Nanobody design against a DUF1150 family protein

The target is a DUF1150 family protein from Alphaproteobacteria.

Target sequence: MNTPFERFSPDQFAALGVDRLAYVRPAIVDGCNVYTIHNADGNKIGMMAERDIAFAAVKQHDMEPVSVH

Starting nanobody, numbered sequentially along the chain: QVQLQESGGGSVQPGGSLTLSCAASGYTDNILAMGWFRQAPGKENEGVAAIFSDSGRTTYADSVKGRFTISRDNAKDTVYLRMNSLKPEDTAIYYCASKSVPEGTDPVKDYWGQGTQVTVSS

The predicted pose of the binder on its target:
Amino acid sequence: MNTPFERFSPDQFAALGVDRLAYVRPAIVDGCNVYTIHNADGNKIGMMAERDIAFAAVKQHDMEPVSVH
Amino acid sequence: QVQLQESGGGSVQPGGSLTLSCAASGYTDNILAMGWFRQAPGKENEGVAAIFSDSGRTTYADSVKGRFTISRDNAKDTVYLRMNSLKPEDTAIYYCASKSVPEGTDPVKDYWGQGTQVTVSS
């Protein structure tokens, strides 16, 4: 099982604009629910107390927010 | 972590239609986007279409806009590519891909299917 793309590719989703996504992950800190925001490379780029605020912040930066678990 | 299985490829005359399907299985909870890519003989791969998991927003390569439609069935973790007005230039191996966060880890990873052949010729 093999795809010829993986070995040679930069992020091929980027040509379709999918590099402009950020994912929002729930986390618990000291018993409080928070949401961390990550770019497509997995780097944390923010944190908010509420999911809707995290989504709004991502949209303000012209990215597509996506929830993960 | 994520397994992708394409189906629906085949041969068709110019002007014809085909619909490709891609079923995702395994750890599918954290799929961020799914898409279709293609590689014609002697050419570099090309992104065709993508769909974001939460919003359902779609993107398309200029070469297929107005002819191809990506859609999804969230109940089955399946995306589709409806291809109309097919041209010989659309002949390629079509690959389904997902951009996903693996279980328990960062960073994002791309997962790929094995490909399905589409041939447009008279």
């Amino acid at each position: 099982m093999n795809t010829p793309f993986e070995r040679f590719s930069p992020d091929q989703f980027a040509a379709l604009g999918v590099d402009r996504l950020a994912y929002v992950r729930p986390a618990i800190v000291d018993g409080c629910n928070v949401y961390t925001i990550h770019n497509a490379d997995g780097n944390k780029i923010g944190m908010m107390a509420e999911r809707d605020i995290a989504f709004a912040a991502v949209k303000q930066h012209d990215m597509e927010p996506v929830s993960v678990h | 972590q994520v397994q992708l299985q394409e189906s629906g490829g085949g041969s068709v005359q110019p002007g014809g239609s085909l619909t490709l399907s891609c079923a995702a299985s395994g750890y599918t909870d954290n799929i961020l986007a799914m898409g279709w890519f293609r590689q014609a003989p002697g050419k570099e791969n090309e992104g065709v279409a993508a769909i974001f998991s939460d919003s359902g927003r779609t993107t398309y390569a200029d070469s297929v806009k107005g002819r191809f439609t990506i859609s999804r069935d969230n109940a089955k973790d399946t995306v589709y590519l409806r291809m109309n007005s097919l041209k010989p230039e659309d002949t390629a191996i079509y690959y389904c891909a997902s951009k996903s966060v693996p279980e328990g880890t960062d960073p994002v990873k791309d997962y790929w299917g094995q490909g399905t052949q589409v041939t447009v010729s008279s």

All structures and binding changes here are computed predictions, not measurements.

1. The binder mutations T59→Y in CDR2 and K99→F in CDR3 together lower predicted affinity, so the starting design remains the current lead. T59 hydrogen-bonds to the backbone of target L16, and K99 lies against target F13 and V18. The aromatic replacements may be too bulky, but the mutant cannot be placed reliably on the target, leaving the cause uncertain.

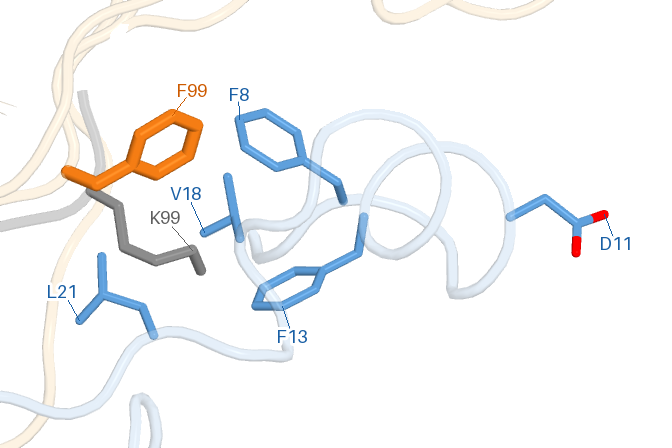
K99→F near target F13 and V18, with the old side chain gray, the new one orange and target residues blue. Dashes in these pictures mark polar contacts in a single prediction; a bond that most other predictions lack is treated as absent in the text.

2. D54→Q in CDR2 leaves predicted affinity about the same and is not kept. Neutral glutamine gives up the salt bridge to target R51 but still touches target V66 and bonds to the S67 backbone. The charge therefore seems dispensable here.

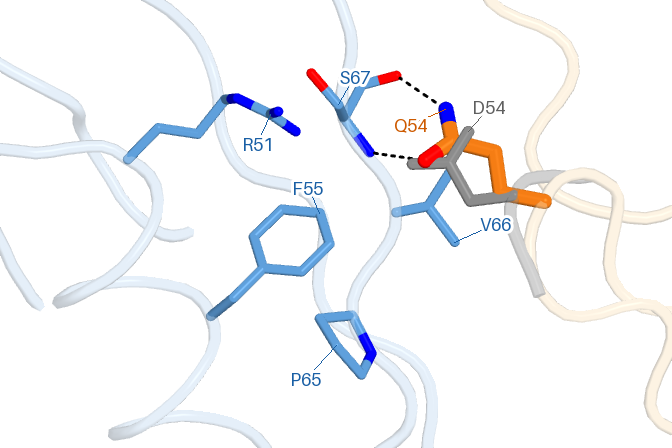
D54→Q beside target R51, V66 and S67.

3. S53→W in CDR2, with P107→G and V108→M in CDR3, is expected to help, and this mutant becomes the current lead. M108 retains valine's contacts with target Y23 and A40, reaches L21 and A22 on the target's strand, and forms a backbone-to-backbone hydrogen bond with A40. G107 bonds through its backbone to target Y23, whereas proline only grazed the target. W53 finds no lasting partner. A flexible loop with a longer nonpolar side chain plausibly fits better, although no single mutation can be credited.

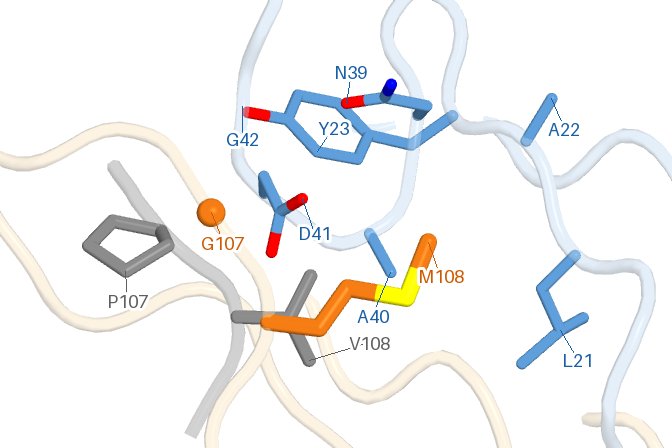
V108→M and P107→G near target L21, A22, Y23 and A40.

4. Predicted affinity rises with F52→L in CDR2, which joins the current lead. Leucine touches the same target residues as phenylalanine: V18, L21 and E64. Nearby, binder R57 gains a hydrogen bond to the target G17 backbone and settles against E64, while binder S55 loses its bond to E64. The smaller side chain may leave R57 more room.

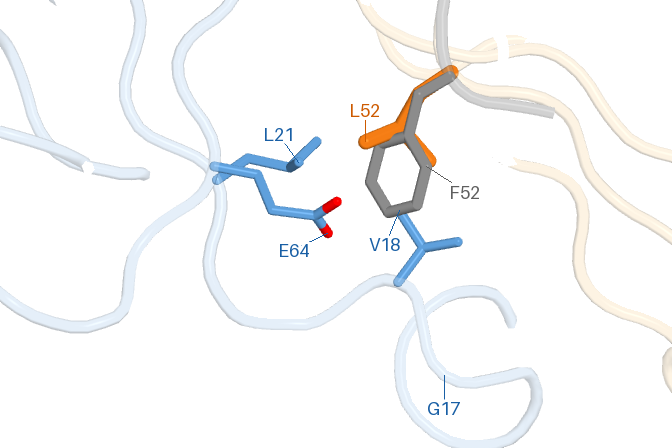
F52→L among target G17, V18, L21 and E64.

5. A50→V in CDR2 is expected to hurt and is dropped. Valine adds target V18 to alanine's contacts with F13 and L16, but binder F37, L52 and R57 lose their respective contacts with target L16, L21 and G17. Extra bulk in a snug spot probably displaces its neighbors.

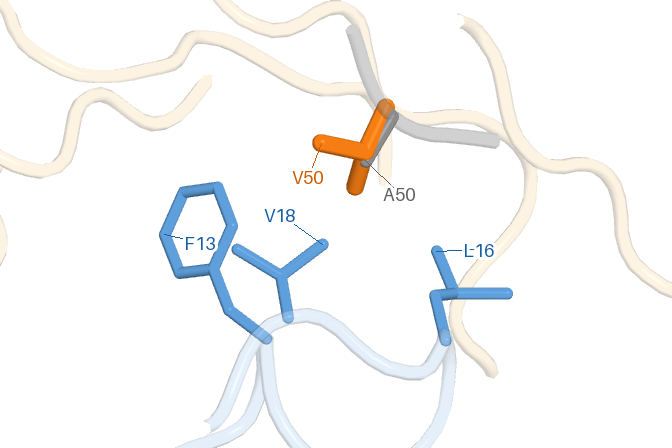
A50→V facing target F13, L16 and V18.

6. With D106→S and G107→S in CDR3, predicted affinity falls, and the current lead stands. Position 106 loses its salt bridge to target R25, while position 107 trades its backbone bond to target Y23 for contacts with target D41. Either change could be responsible.

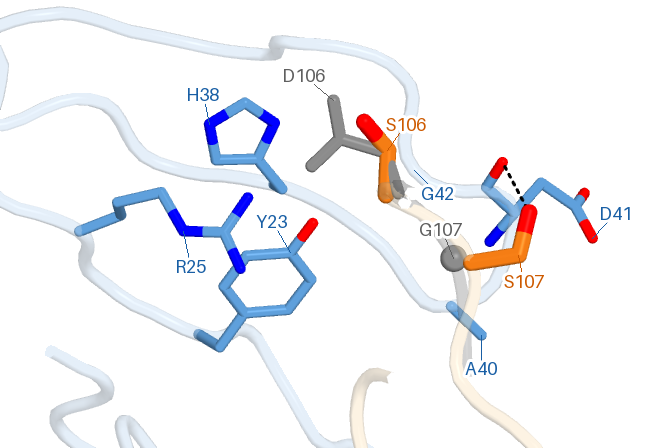
D106→S and G107→S near target Y23, R25, D41 and G42.

7. K99→R in CDR3 lowers predicted affinity and is set aside. Arginine stays on target F13, reaches L21 and forms a salt bridge with target D11. However, binder R57 loses its bond to target G17 and its close fit against E64. Those losses may outweigh the new ion pair.

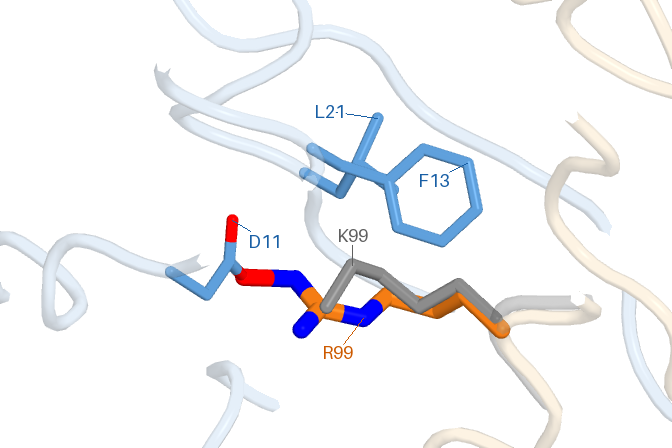
K99→R with target D11, F13 and L21.

8. Combining L52→A in CDR2 with V101→P in CDR3 is expected to hurt greatly, so neither is kept. Alanine touches target L21 but no longer V18 or E64, and proline loses valine's contact with target Y23. Binder D54 also loses interactions with target R51, V66 and S67. Lost nonpolar contact and a stiffer CDR3 are both plausible causes.

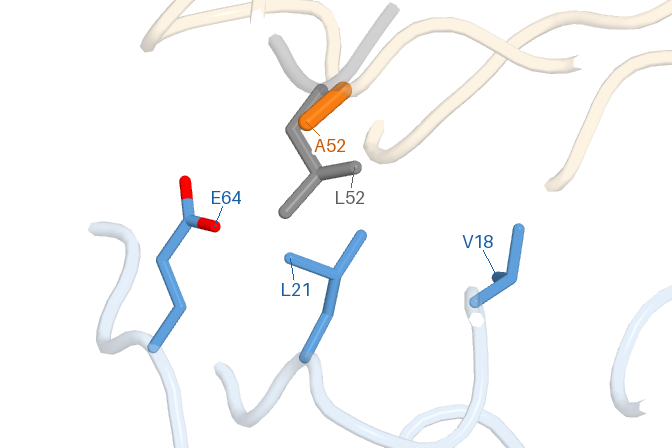
L52→A near target V18, L21 and E64.

9. N30→S in CDR1 makes little difference to predicted affinity, and the current lead keeps asparagine. Serine still rests against target V68 but loses the hydrogen bond to the H69 backbone. That bond, at the very end of the target chain, appears to contribute little.

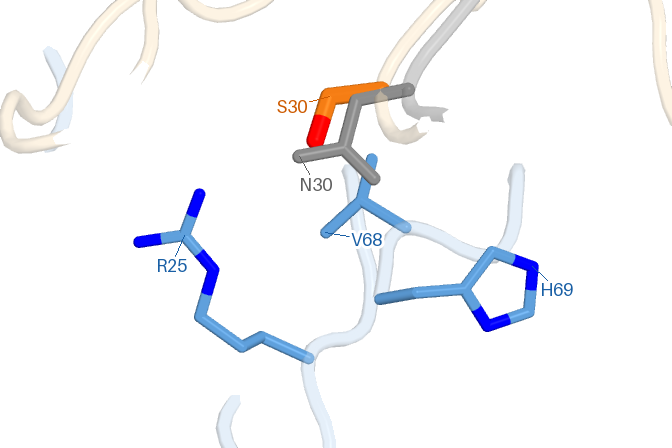
N30→S beside target V68 and H69.

10. L52→Q in CDR2 makes predicted affinity fall and is discarded. Glutamine keeps contact with target E64 but leaves V18 and L21, and binder R57 loses its bond to target G17. A polar amide is probably a poor match for this largely hydrophobic patch.

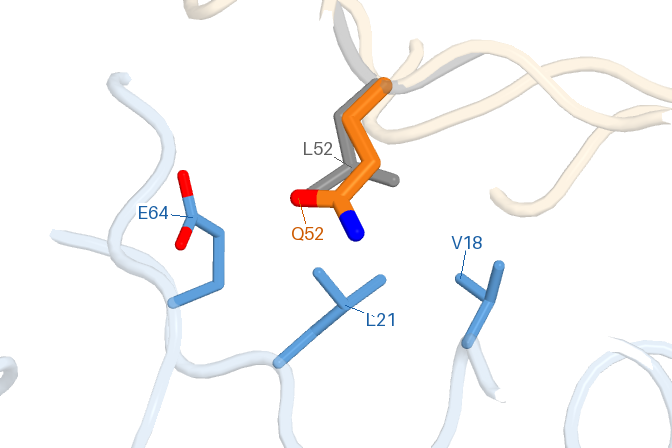
L52→Q facing target V18, L21 and E64.

11. R57→Y in CDR2 is expected to hurt, so arginine stays. It forms a salt bridge with target E64 and a hydrogen bond to the G17 backbone, whereas tyrosine makes no persistent contact. The site seems to suit a long, flexible, positively charged side chain.

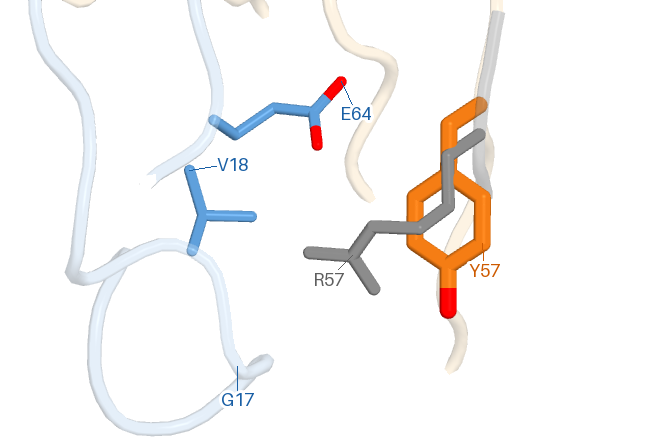
R57→Y near target G17, V18 and E64.

12. G35→S in CDR1 and Y111→R in CDR3 together lower predicted affinity sharply and are dropped. Position 35 only brushes the target before and after, and position 111 has no stable partner, so direct contacts explain little. The effect may be indirect, since binder A50 loses target F13 and binder L52 loses target V18 and L21.

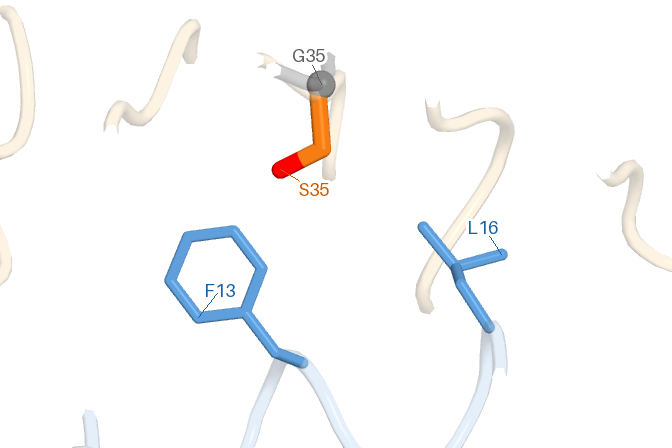
G35→S beside target F13 and L16.

13. With G35→W alone, predicted affinity falls steeply, and glycine is retained. Tryptophan reaches target F13 and V18, but binder F37 and L52 lose target L16 and L21, respectively. Binder R57 loses its G17 bond and sits near the like charge of target K59. Having no side chain at 35 probably lets the surrounding surfaces meet.

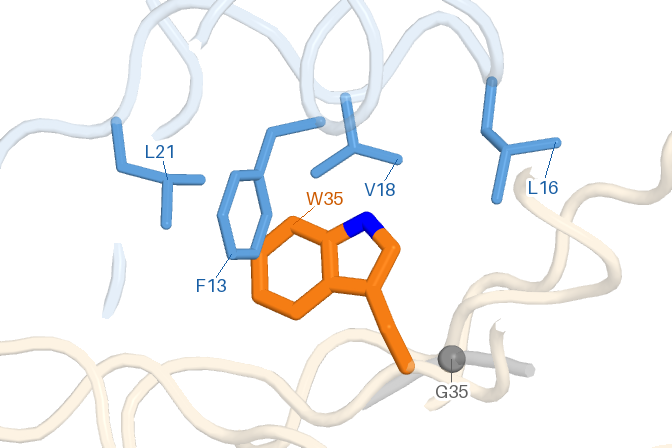
G35→W among target F13, L16, V18 and L21.

14. T59→V in CDR2 is expected to be roughly neutral and is not adopted. Valine, similar in shape to threonine, replaces the hydrogen bond to the target L16 backbone with nonpolar contact on the same residue. This may offset both that bond and the one binder R57 loses to target G17.

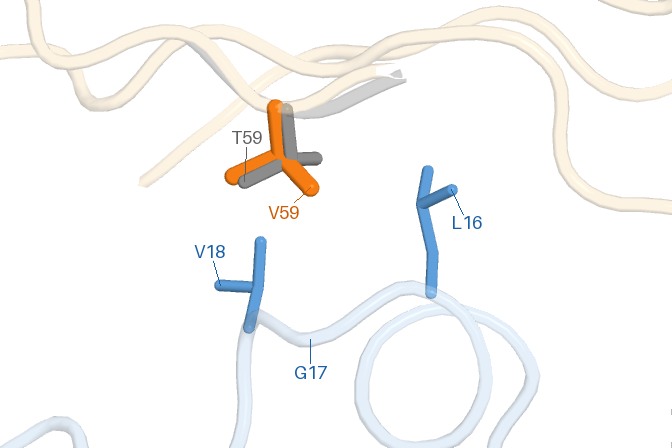
T59→V near target L16, G17 and V18.

15. L52→F, G107→P and M108→V restore three starting residues, and predicted affinity falls far below that of the current lead, which stands. Proline loses the backbone bond to target Y23, while valine gives up target L21, A22 and the backbone bond to A40. Phenylalanine keeps leucine's partners, but binder R57 loses target G17. W53 is still present, so it cannot by itself sustain the earlier gains.

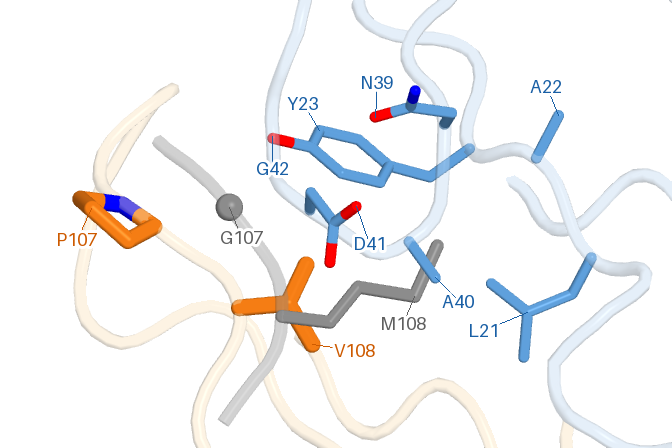
M108→V and G107→P near target L21, A22, Y23 and A40.

16. The CDR3 pair D106→N and Y111→K is expected to hurt and is not kept. Asparagine replaces the salt bridge to target R25 with a hydrogen bond, and binder L32 and G107 lose their contacts with target Y23. Position 111 again has no steady partner, although it might influence the loop's shape. The two effects cannot be separated.

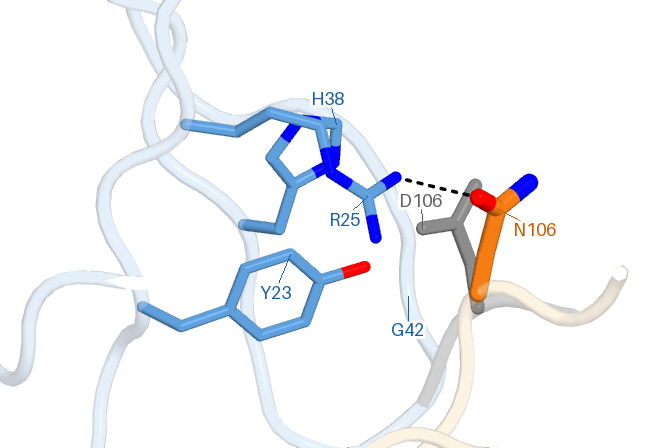
D106→N with target Y23, R25 and G42.

17. L52→V in CDR2 with D106→S in CDR3 raises predicted affinity, and this mutant becomes the current lead. V52 touches only target V18, and S106 only target G42, so the contacts do not explain the gain. D106→S also appeared in mutant 6, which fared worse, so its value is uncertain, but the salt bridge to target R25 is evidently not required here.

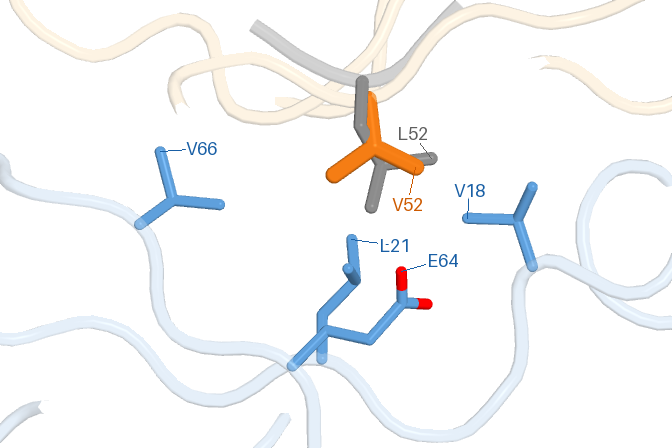
L52→V near target V18, L21, E64 and V66.

Mutant 17 is the best design overall, with predicted affinity far above the start. Relative to the starting nanobody, it carries F52→V, S53→W, D106→S, P107→G and V108→M.

Final sequence: QVQLQESGGGSVQPGGSLTLSCAASGYTDNILAMGWFRQAPGKENEGVAAIVWDSGRTTYADSVKGRFTISRDNAKDTVYLRMNSLKPEDTAIYYCASKSVPEGTSGMKDYWGQGTQVTVSS

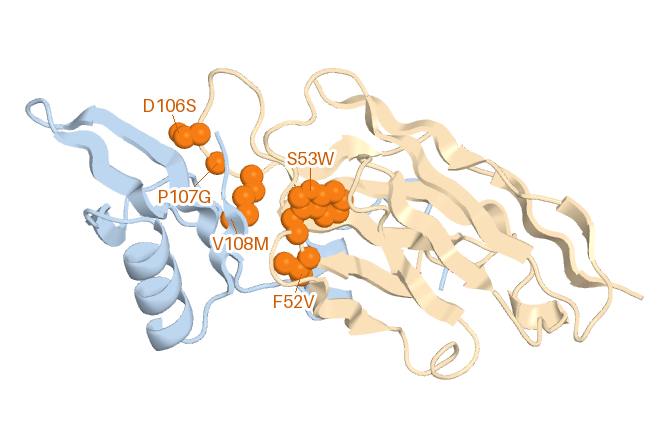
The final complex, with the target pale blue, the binder pale orange and side chains that differ from the start as orange spheres.

The predictions favor a binder that covers two largely nonpolar areas of this target. Along target L21 to Y23 and A40, they favor a long hydrophobic side chain at binder position 108 together with glycine at 107, both making backbone hydrogen bonds, while binder V101 rests on Y23. Around target F13, L16 and V18, binder F37, A97 and K99 supply contact, and the preferred residues are glycine at 35, alanine at 50 and a medium-sized aliphatic residue at 52.

Among the polar contacts, the clearest preference is for arginine at binder position 57, facing target E64 and G17. Binder positions 30, 54 and 59 tolerate the modest changes tried. The predictions argue against added bulk at 35 or 50, a polar amide at 52, tyrosine at 57 and arginine at 99. Several of these make new contacts of their own, but at the expense of contacts their neighbors already had.